Mutations in a helical minibinder against Rhizobium meliloti GreA

The target, transcription elongation factor GreA: MVDKVPMTQGGFVNLQEELRWRQQEERPRIIEAIAEARAHGDLSENAEYHAAKEAQSHNEGRISELEDLIARAEVIDLSKMSGSKIKFGARVKLVDEDTEEEKTYQIVGDQEADVKQGRISISSPIARALIGKEVGDSIEVNAPGGSKAYEILAVQWG

The starting design, an 88-residue minibinder: RSEEERSRRLAALYEEAKRALERFLAALRREGIEVSEEIEAAVRREMRREAKELFEEQGGEVTPGEAEAFIKGALPRLLRLVRELNRQ

Structure prediction before any mutation:
Amino acid sequence: MVDKVPMTQGGFVNLQEELRWRQQEERPRIIEAIAEARAHGDLSENAEYHAAKEAQSHNEGRISELEDLIARAEVIDLSKMSGSKIKFGARVKLVDEDTEEEKTYQIVGDQEADVKQGRISISSPIARALIGKEVGDSIEVNAPGGSKAYEILAVQWG
Amino acid sequence: RSEEERSRRLAALYEEAKRALERFLAALRREGIEVSEEIEAAVRREMRREAKELFEEQGGEVTPGEAEAFIKGALPRLLRLVRELNRQ
């Protein structure tokens, strides 16, 4: 119950697509790799066999994780979000108060975070500082070399 | 609802002030006035601070005319700031 995992619709679809790929493409590929390795006749010293078994363990473990994440998913429809206060799914434009460099982040679930694409995890320090704030507010976030201060320039949804 | 509208108005004022400042800085550079990254940051920070003060003084309601007057009045002050920072 308390274990719900928030994510966007896009994040949910991506997890479903990964699960399908791991079940329908990766699993059969690994089974074939194991079968080919066995053709060598001496499995205890066969590097290809051991590598294939390690890949199998990883793939099956990830499938189990994906099934659990999908089952626990709380999918949030960003098209229905609104308001002045920042919450899950907000797209937030910030300015570094020292350098005046601007950055835009979207607050997303842990599984869909990708800083290079501007998506930050709801659990990250900067996202936690942003929750409940609105345009014109300042936040402080601890970073190596001291705290960084940002001001919120805009909040958008979707 | 009124809180959401107020938020959008402040964001819009920030964006308008930023665009006017970018035109101003480009004009200064075309005239050969030095605008370092440090000076630009200081000027951007000051413009945003003044824009927020105007917004708060007007109770969250800044008309297009008030925004235009603010921007026109701010540019001479910002030019003086640029010149002062260049003397250091």

The site spans strands and loops of GreA. Its acidic residues include Glu97, Asp98, Glu100, Glu102 and Glu151, while Val135, Leu153 and Ala154 offer nonpolar surface. Helix 1 of the binder runs from the target loop at Ser82 to Ser84 across these nonpolar residues. Helix 2 faces the target's acidic stretch from Glu97 to Glu100 and reaches its Glu151 and Gly136.

All structures and binding changes here come from computational prediction, and none is measured. Each round places one or more mutations in the incumbent, the best design so far.

Round 1 evaluates E31A, and this binder is predicted to bind far more weakly than the starting design. Binder Glu31, in helix 1, has no consistent contact with GreA, yet the alanine variant cannot be placed on the target with confidence. The contacts do not explain the loss, and the starting design remains the incumbent.

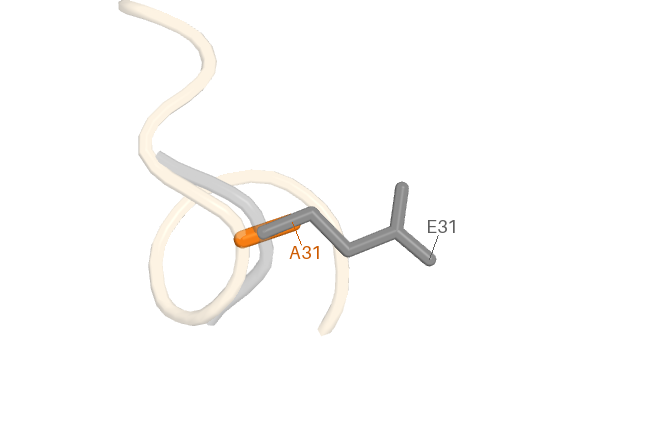
E31A overlaid on the earlier pose, with the old side chain in gray and the new in orange; target residues, blue in other close-ups, are too distant to appear. In every panel, a dashed line is a polar contact in that particular model; the text counts only contacts that most of the models share.

In round 2, K52S appears strongly unfavorable to predicted binding. Binder Lys52, in helix 2, rests against target Gly136 and hydrogen bonds to its backbone. With serine, no reliable binding mode emerges. Serine can also donate a hydrogen bond, but it is probably too short to span the gap. Lys52 is retained.

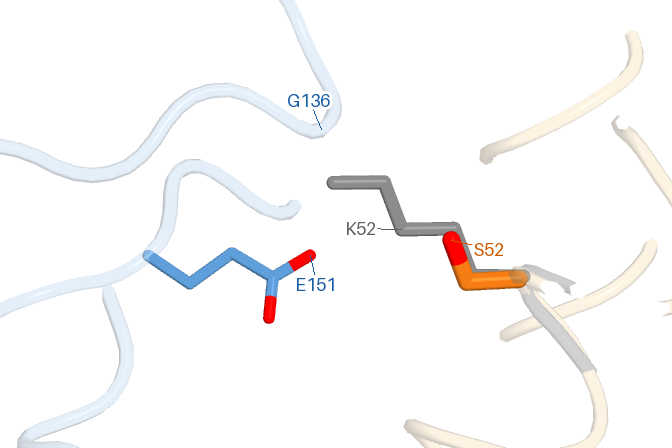
K52S overlaid on the earlier pose, with target Gly136 and Glu151.

In round 3, E3H/E4Y/A11Y/K52T renders the modelled binder much less sticky toward the target. In the incumbent, Glu3 grazes target Ser84, Glu4 lies against target Ser82 and Gly83, Ala11 meets target Ala154, and Lys52 bonds to target Gly136. The variant's position is uncertain. Crowding by the tyrosines and loss of the lysine's reach are both plausible causes, but this round cannot separate them. All four mutations are discarded.

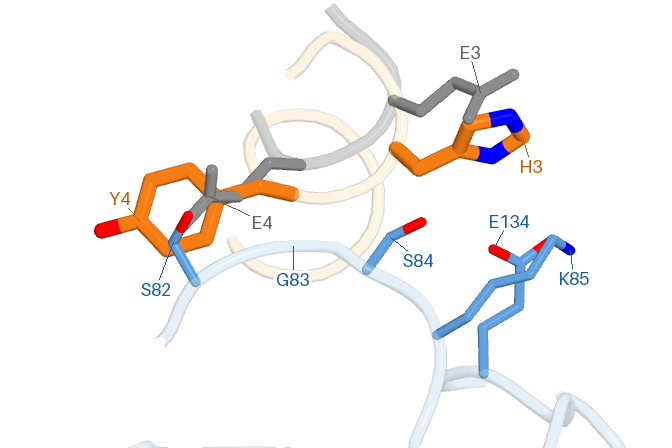
E4Y and E3H overlaid on the earlier pose, with target Ser82, Gly83, Ser84, Lys85 and Glu134.

The complex with E4Y alone, in round 4, is predicted to be far less tight than the incumbent's. Binder Glu4 fits against target Ser82 and Gly83, whereas the tyrosine variant has no well-defined placement. A bulky, rigid ring may suit this loop less well than a flexible polar chain. E4Y is thus enough for a large loss, although its companions in round 3 may also be harmful. Glu4 stays.

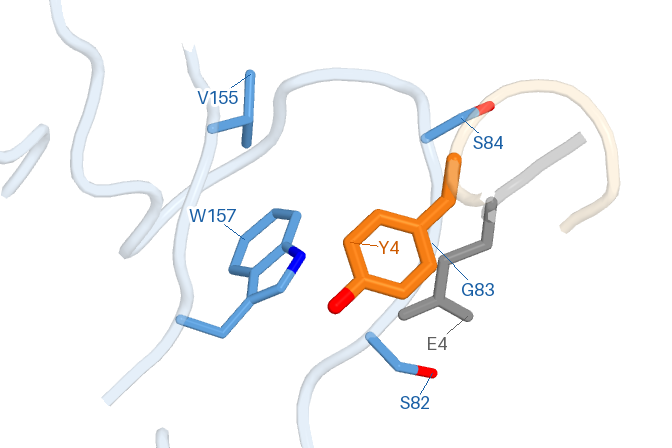
E4Y overlaid on the earlier pose, with target Ser82, Gly83, Ser84, Val155 and Trp157.

Round 5 evaluates R48E, which is expected to bind much more weakly than the incumbent. Binder Arg48, in helix 2, forms salt bridges with target Glu100 and Glu151. Reversing its charge leaves no dependable complex, most likely because a carboxylate between these acidic residues turns attraction into repulsion. The arginine is kept.

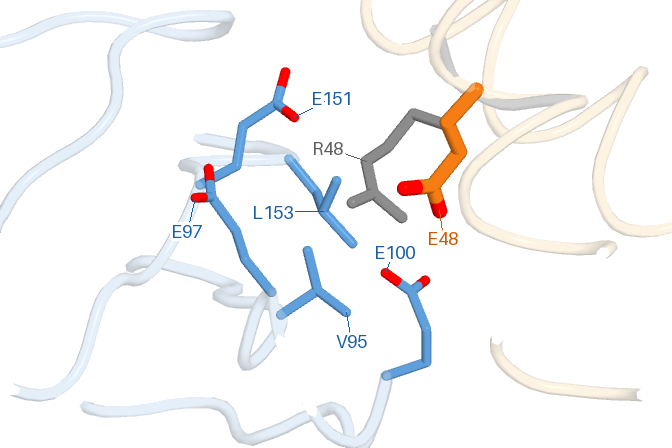
R48E overlaid on the earlier pose, with target Val95, Glu97, Glu100, Glu151 and Leu153.

Placed in the incumbent in round 6, Y14L seems highly unfavorable to computed binding. Binder Tyr14, in helix 1, lies against target Leu153 and Glu151 and hydrogen bonds to the latter. The leucine variant's contacts are uncertain. Leucine preserves nonpolar character but has neither the broad ring nor the hydroxyl, which suggests that hydrophobicity alone is insufficient here. The mutation is dropped.

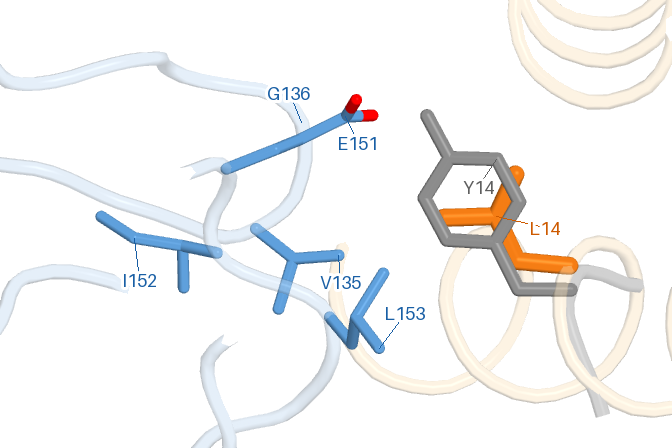
Y14L with target Val135, Gly136, Glu151, Ile152 and Leu153.

In round 7, E3S/E4L/Y14R/K18R makes the binder far less sticky in the prediction, and the incumbent stands. Besides altering binder Glu3 and Glu4 beside the target's Ser82 to Ser84 loop, the set removes the binder's Tyr14 ring. It also replaces binder Lys18, which forms a salt bridge with target Glu102 while lying near the like charge of target Lys93. Arginines might seem suited to such an acidic site, but no credible arrangement results, and the loss cannot be assigned to any one mutation.

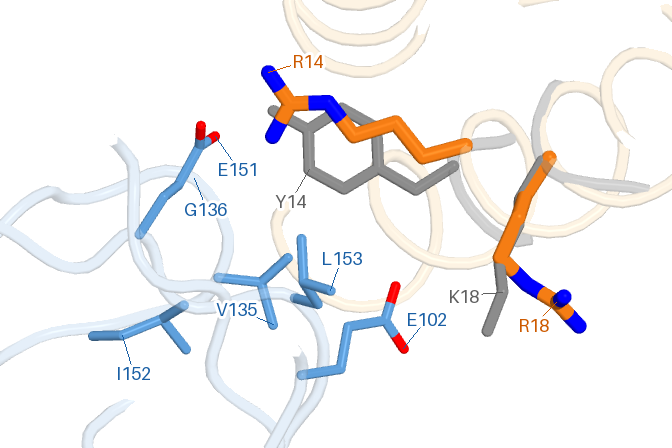
Y14R and K18R overlaid on the earlier pose, with target Glu102, Val135, Gly136, Glu151, Ile152 and Leu153.

The Y14N variant of round 8 is modelled to hold the target much less tightly than the incumbent does. The contacts of binder Tyr14 with target Glu151 and Leu153 give way to a poorly defined interface. Asparagine can hydrogen bond, but it is short and offers little nonpolar surface. Taken with Y14L, this suggests that the position needs tyrosine's combination of reach, ring and polar tip, and Tyr14 remains.

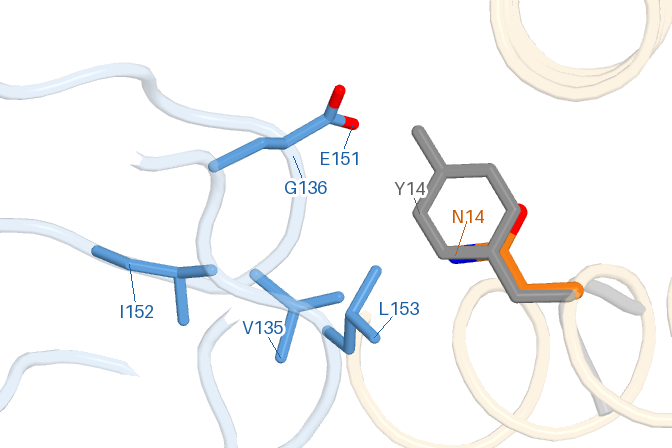
Y14N with target Val135, Gly136, Glu151, Ile152 and Leu153.

Round 9 tests K52M, and predicted binding is far weaker than the incumbent's. Methionine approaches the length of binder Lys52 but cannot donate its hydrogen bond to the backbone of target Gly136, and the variant finds no settled position. Since serine also fares badly, both length and a donor or positive charge at the tip probably matter. The lysine stays.

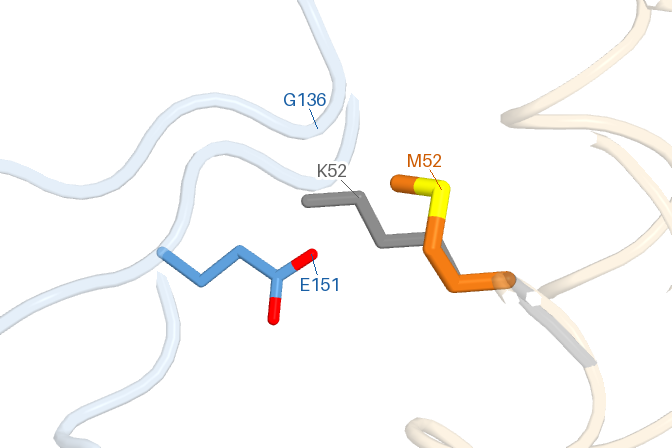
K52M overlaid on the earlier pose, with target Gly136 and Glu151.

In round 10, A41P appears favorable to predicted binding. Binder Ala41, in helix 2, touches target Glu100, and proline keeps that contact while adding target Thr99. Proline often disrupts helices, but here its compact ring may fill space against the target loop or adjust the local backbone helpfully. This variant becomes the incumbent.

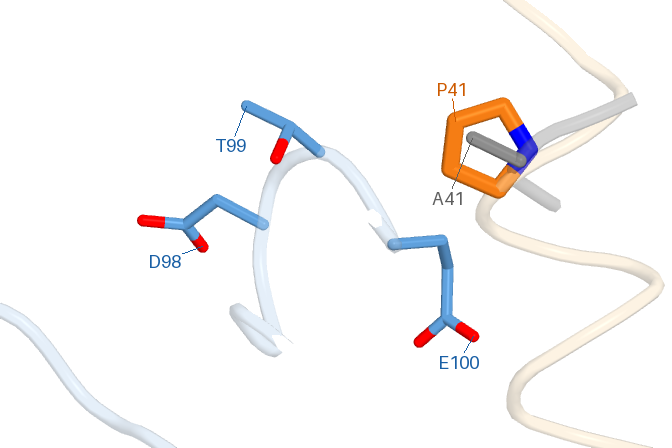
A41P with target Asp98, Thr99 and Glu100.

In round 11, E84R leaves the modelled binder less sticky toward the target. Binder position 84 lies in helix 3, and neither glutamate nor arginine makes a lasting contact with GreA, so the interface offers no explanation. Added positive charge is evidently no guarantee of a gain against an acidic site. The binder keeps Glu84.

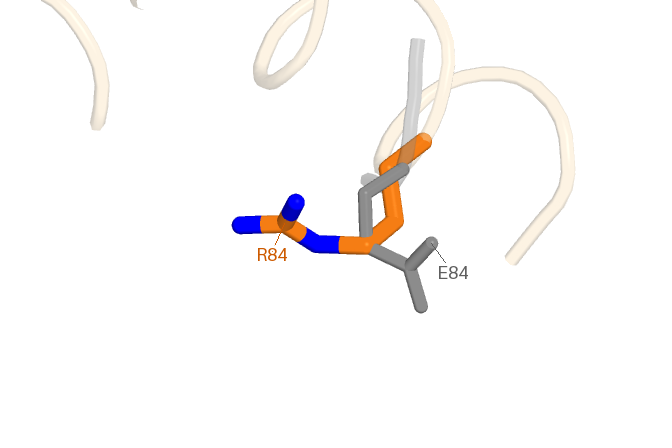
E84R, with no target residue near enough to be drawn.

The complex with the L10S variant, in round 12, is computed to be far less tight than the incumbent's. Binder Leu10, in helix 1, sits against target Val135, and with serine the binder's placement becomes unreliable. A small polar side chain presumably fails to cover the valine and may also weaken the helix. Leu10 is retained.

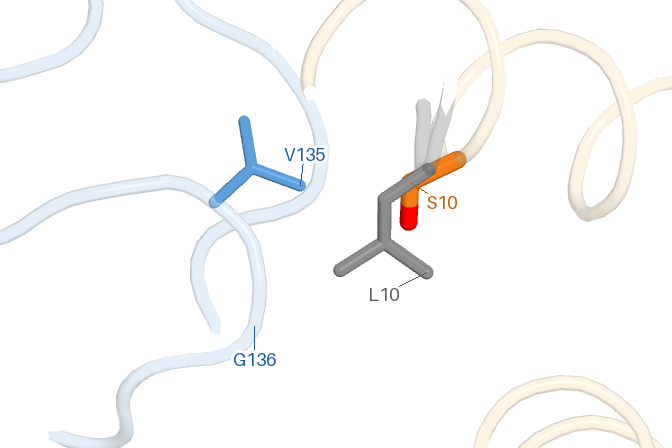
L10S with target Val135 and Gly136.

Round 13 evaluates P41R, which is predicted to bind more weakly than the incumbent. Binder Arg41 touches target Thr99 and Glu100, as proline does, but gains no salt bridge. With the same neighbors in both cases, the difference may lie in proline's shape and rigidity. Pro41 is carried forward.

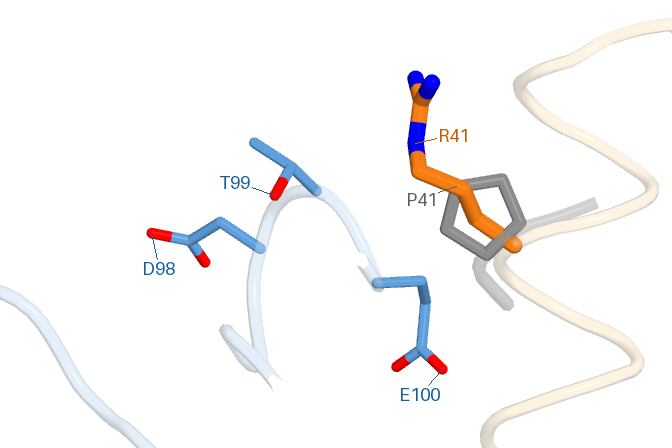
P41R with target Asp98, Thr99 and Glu100.

Introduced in round 14, R1S seems favorable to computed binding, and the variant becomes the incumbent. Position 1 lies in the loop at the binder's amino terminus, where neither arginine nor serine engages the target consistently. The contacts do not account for the gain, though serine may provide a better start to helix 1.

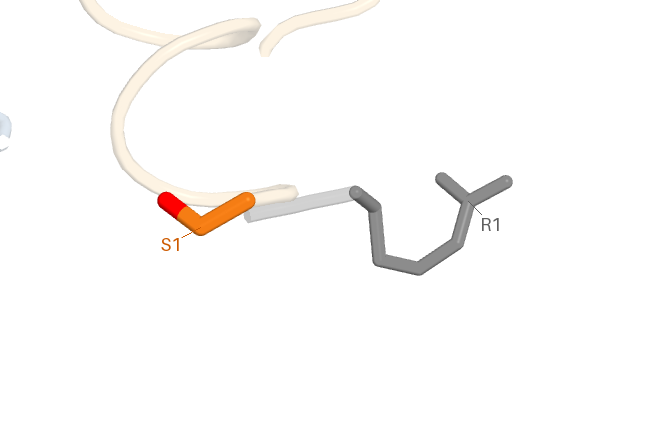
R1S, with the old binder overlaid on the new pose and no target residue near enough to be drawn.

In round 15, E3P/L13F/A17T/L54F renders the binder stickier in the prediction, and all four mutations are kept. Binder Pro3 only brushes target Ser84, as Glu3 does. Binder positions 13 and 17 in helix 1 and 54 in helix 2 have no persistent target contact before or after. The unchanged binder Tyr14, however, gains a contact with target Val135. The new side chains may alter packing within the binder and shift helix 1, but none can be credited individually.

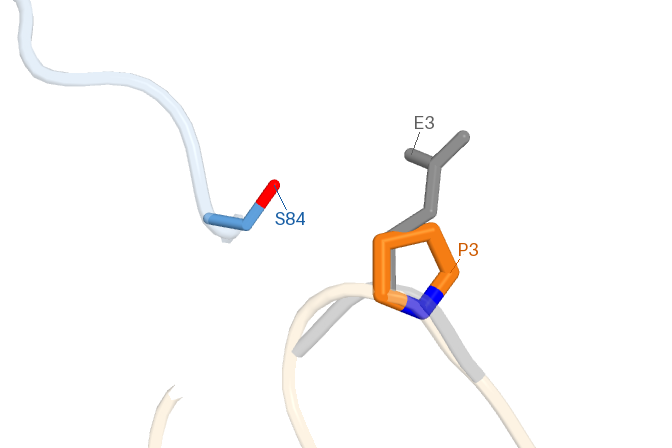
E3P with target Ser84.

The best design overall carries R1S/E3P/L13F/A17T/A41P/L54F. Its interface is modelled with confidence, and it is predicted to bind far better than the starting design.

Its sequence is: SSPEERSRRLAAFYEETKRALERFLAALRREGIEVSEEIEPAVRREMRREAKEFFEEQGGEVTPGEAEAFIKGALPRLLRLVRELNRQ

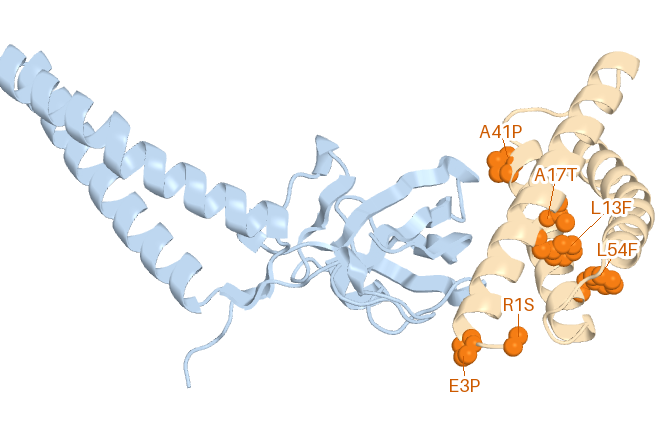
The whole final complex, with the target in pale blue, the binder in pale orange and side chains that differ from the start as orange spheres.

Against this face of GreA, the predictions favor long, basic side chains placed where they can reach specific partners. On binder helix 2, these are Arg48 between target Glu100 and Glu151, and Lys52 at the backbone of target Gly136. Position 41 of the same helix, against target Thr99 and Glu100, does better with proline than with alanine or arginine. On binder helix 1, the predictions favor nonpolar Leu10 over target Val135, and Tyr14 with its ring over target Val135 and Leu153 and a hydrogen bond to target Glu151. Binder Glu4, which in the final design also hydrogen bonds to the backbone of target Gly83, is preferred to tyrosine.

The modelled interface also includes salt bridges from binder Glu15 to target Lys93 and from binder Lys18 to target Glu102, and hydrogen bonds from binder Arg45 to the backbone of target Glu97 and Asp98, although none is tested alone. In the binder, the predictions disfavor an acid at position 48, serine or methionine at 52, leucine or asparagine at 14, a small polar residue at 10 and a bulky ring at 4. They also favor Ser1, Glu31 and Glu84 over the alternatives tried, so binder positions away from the target cannot be assumed to be neutral.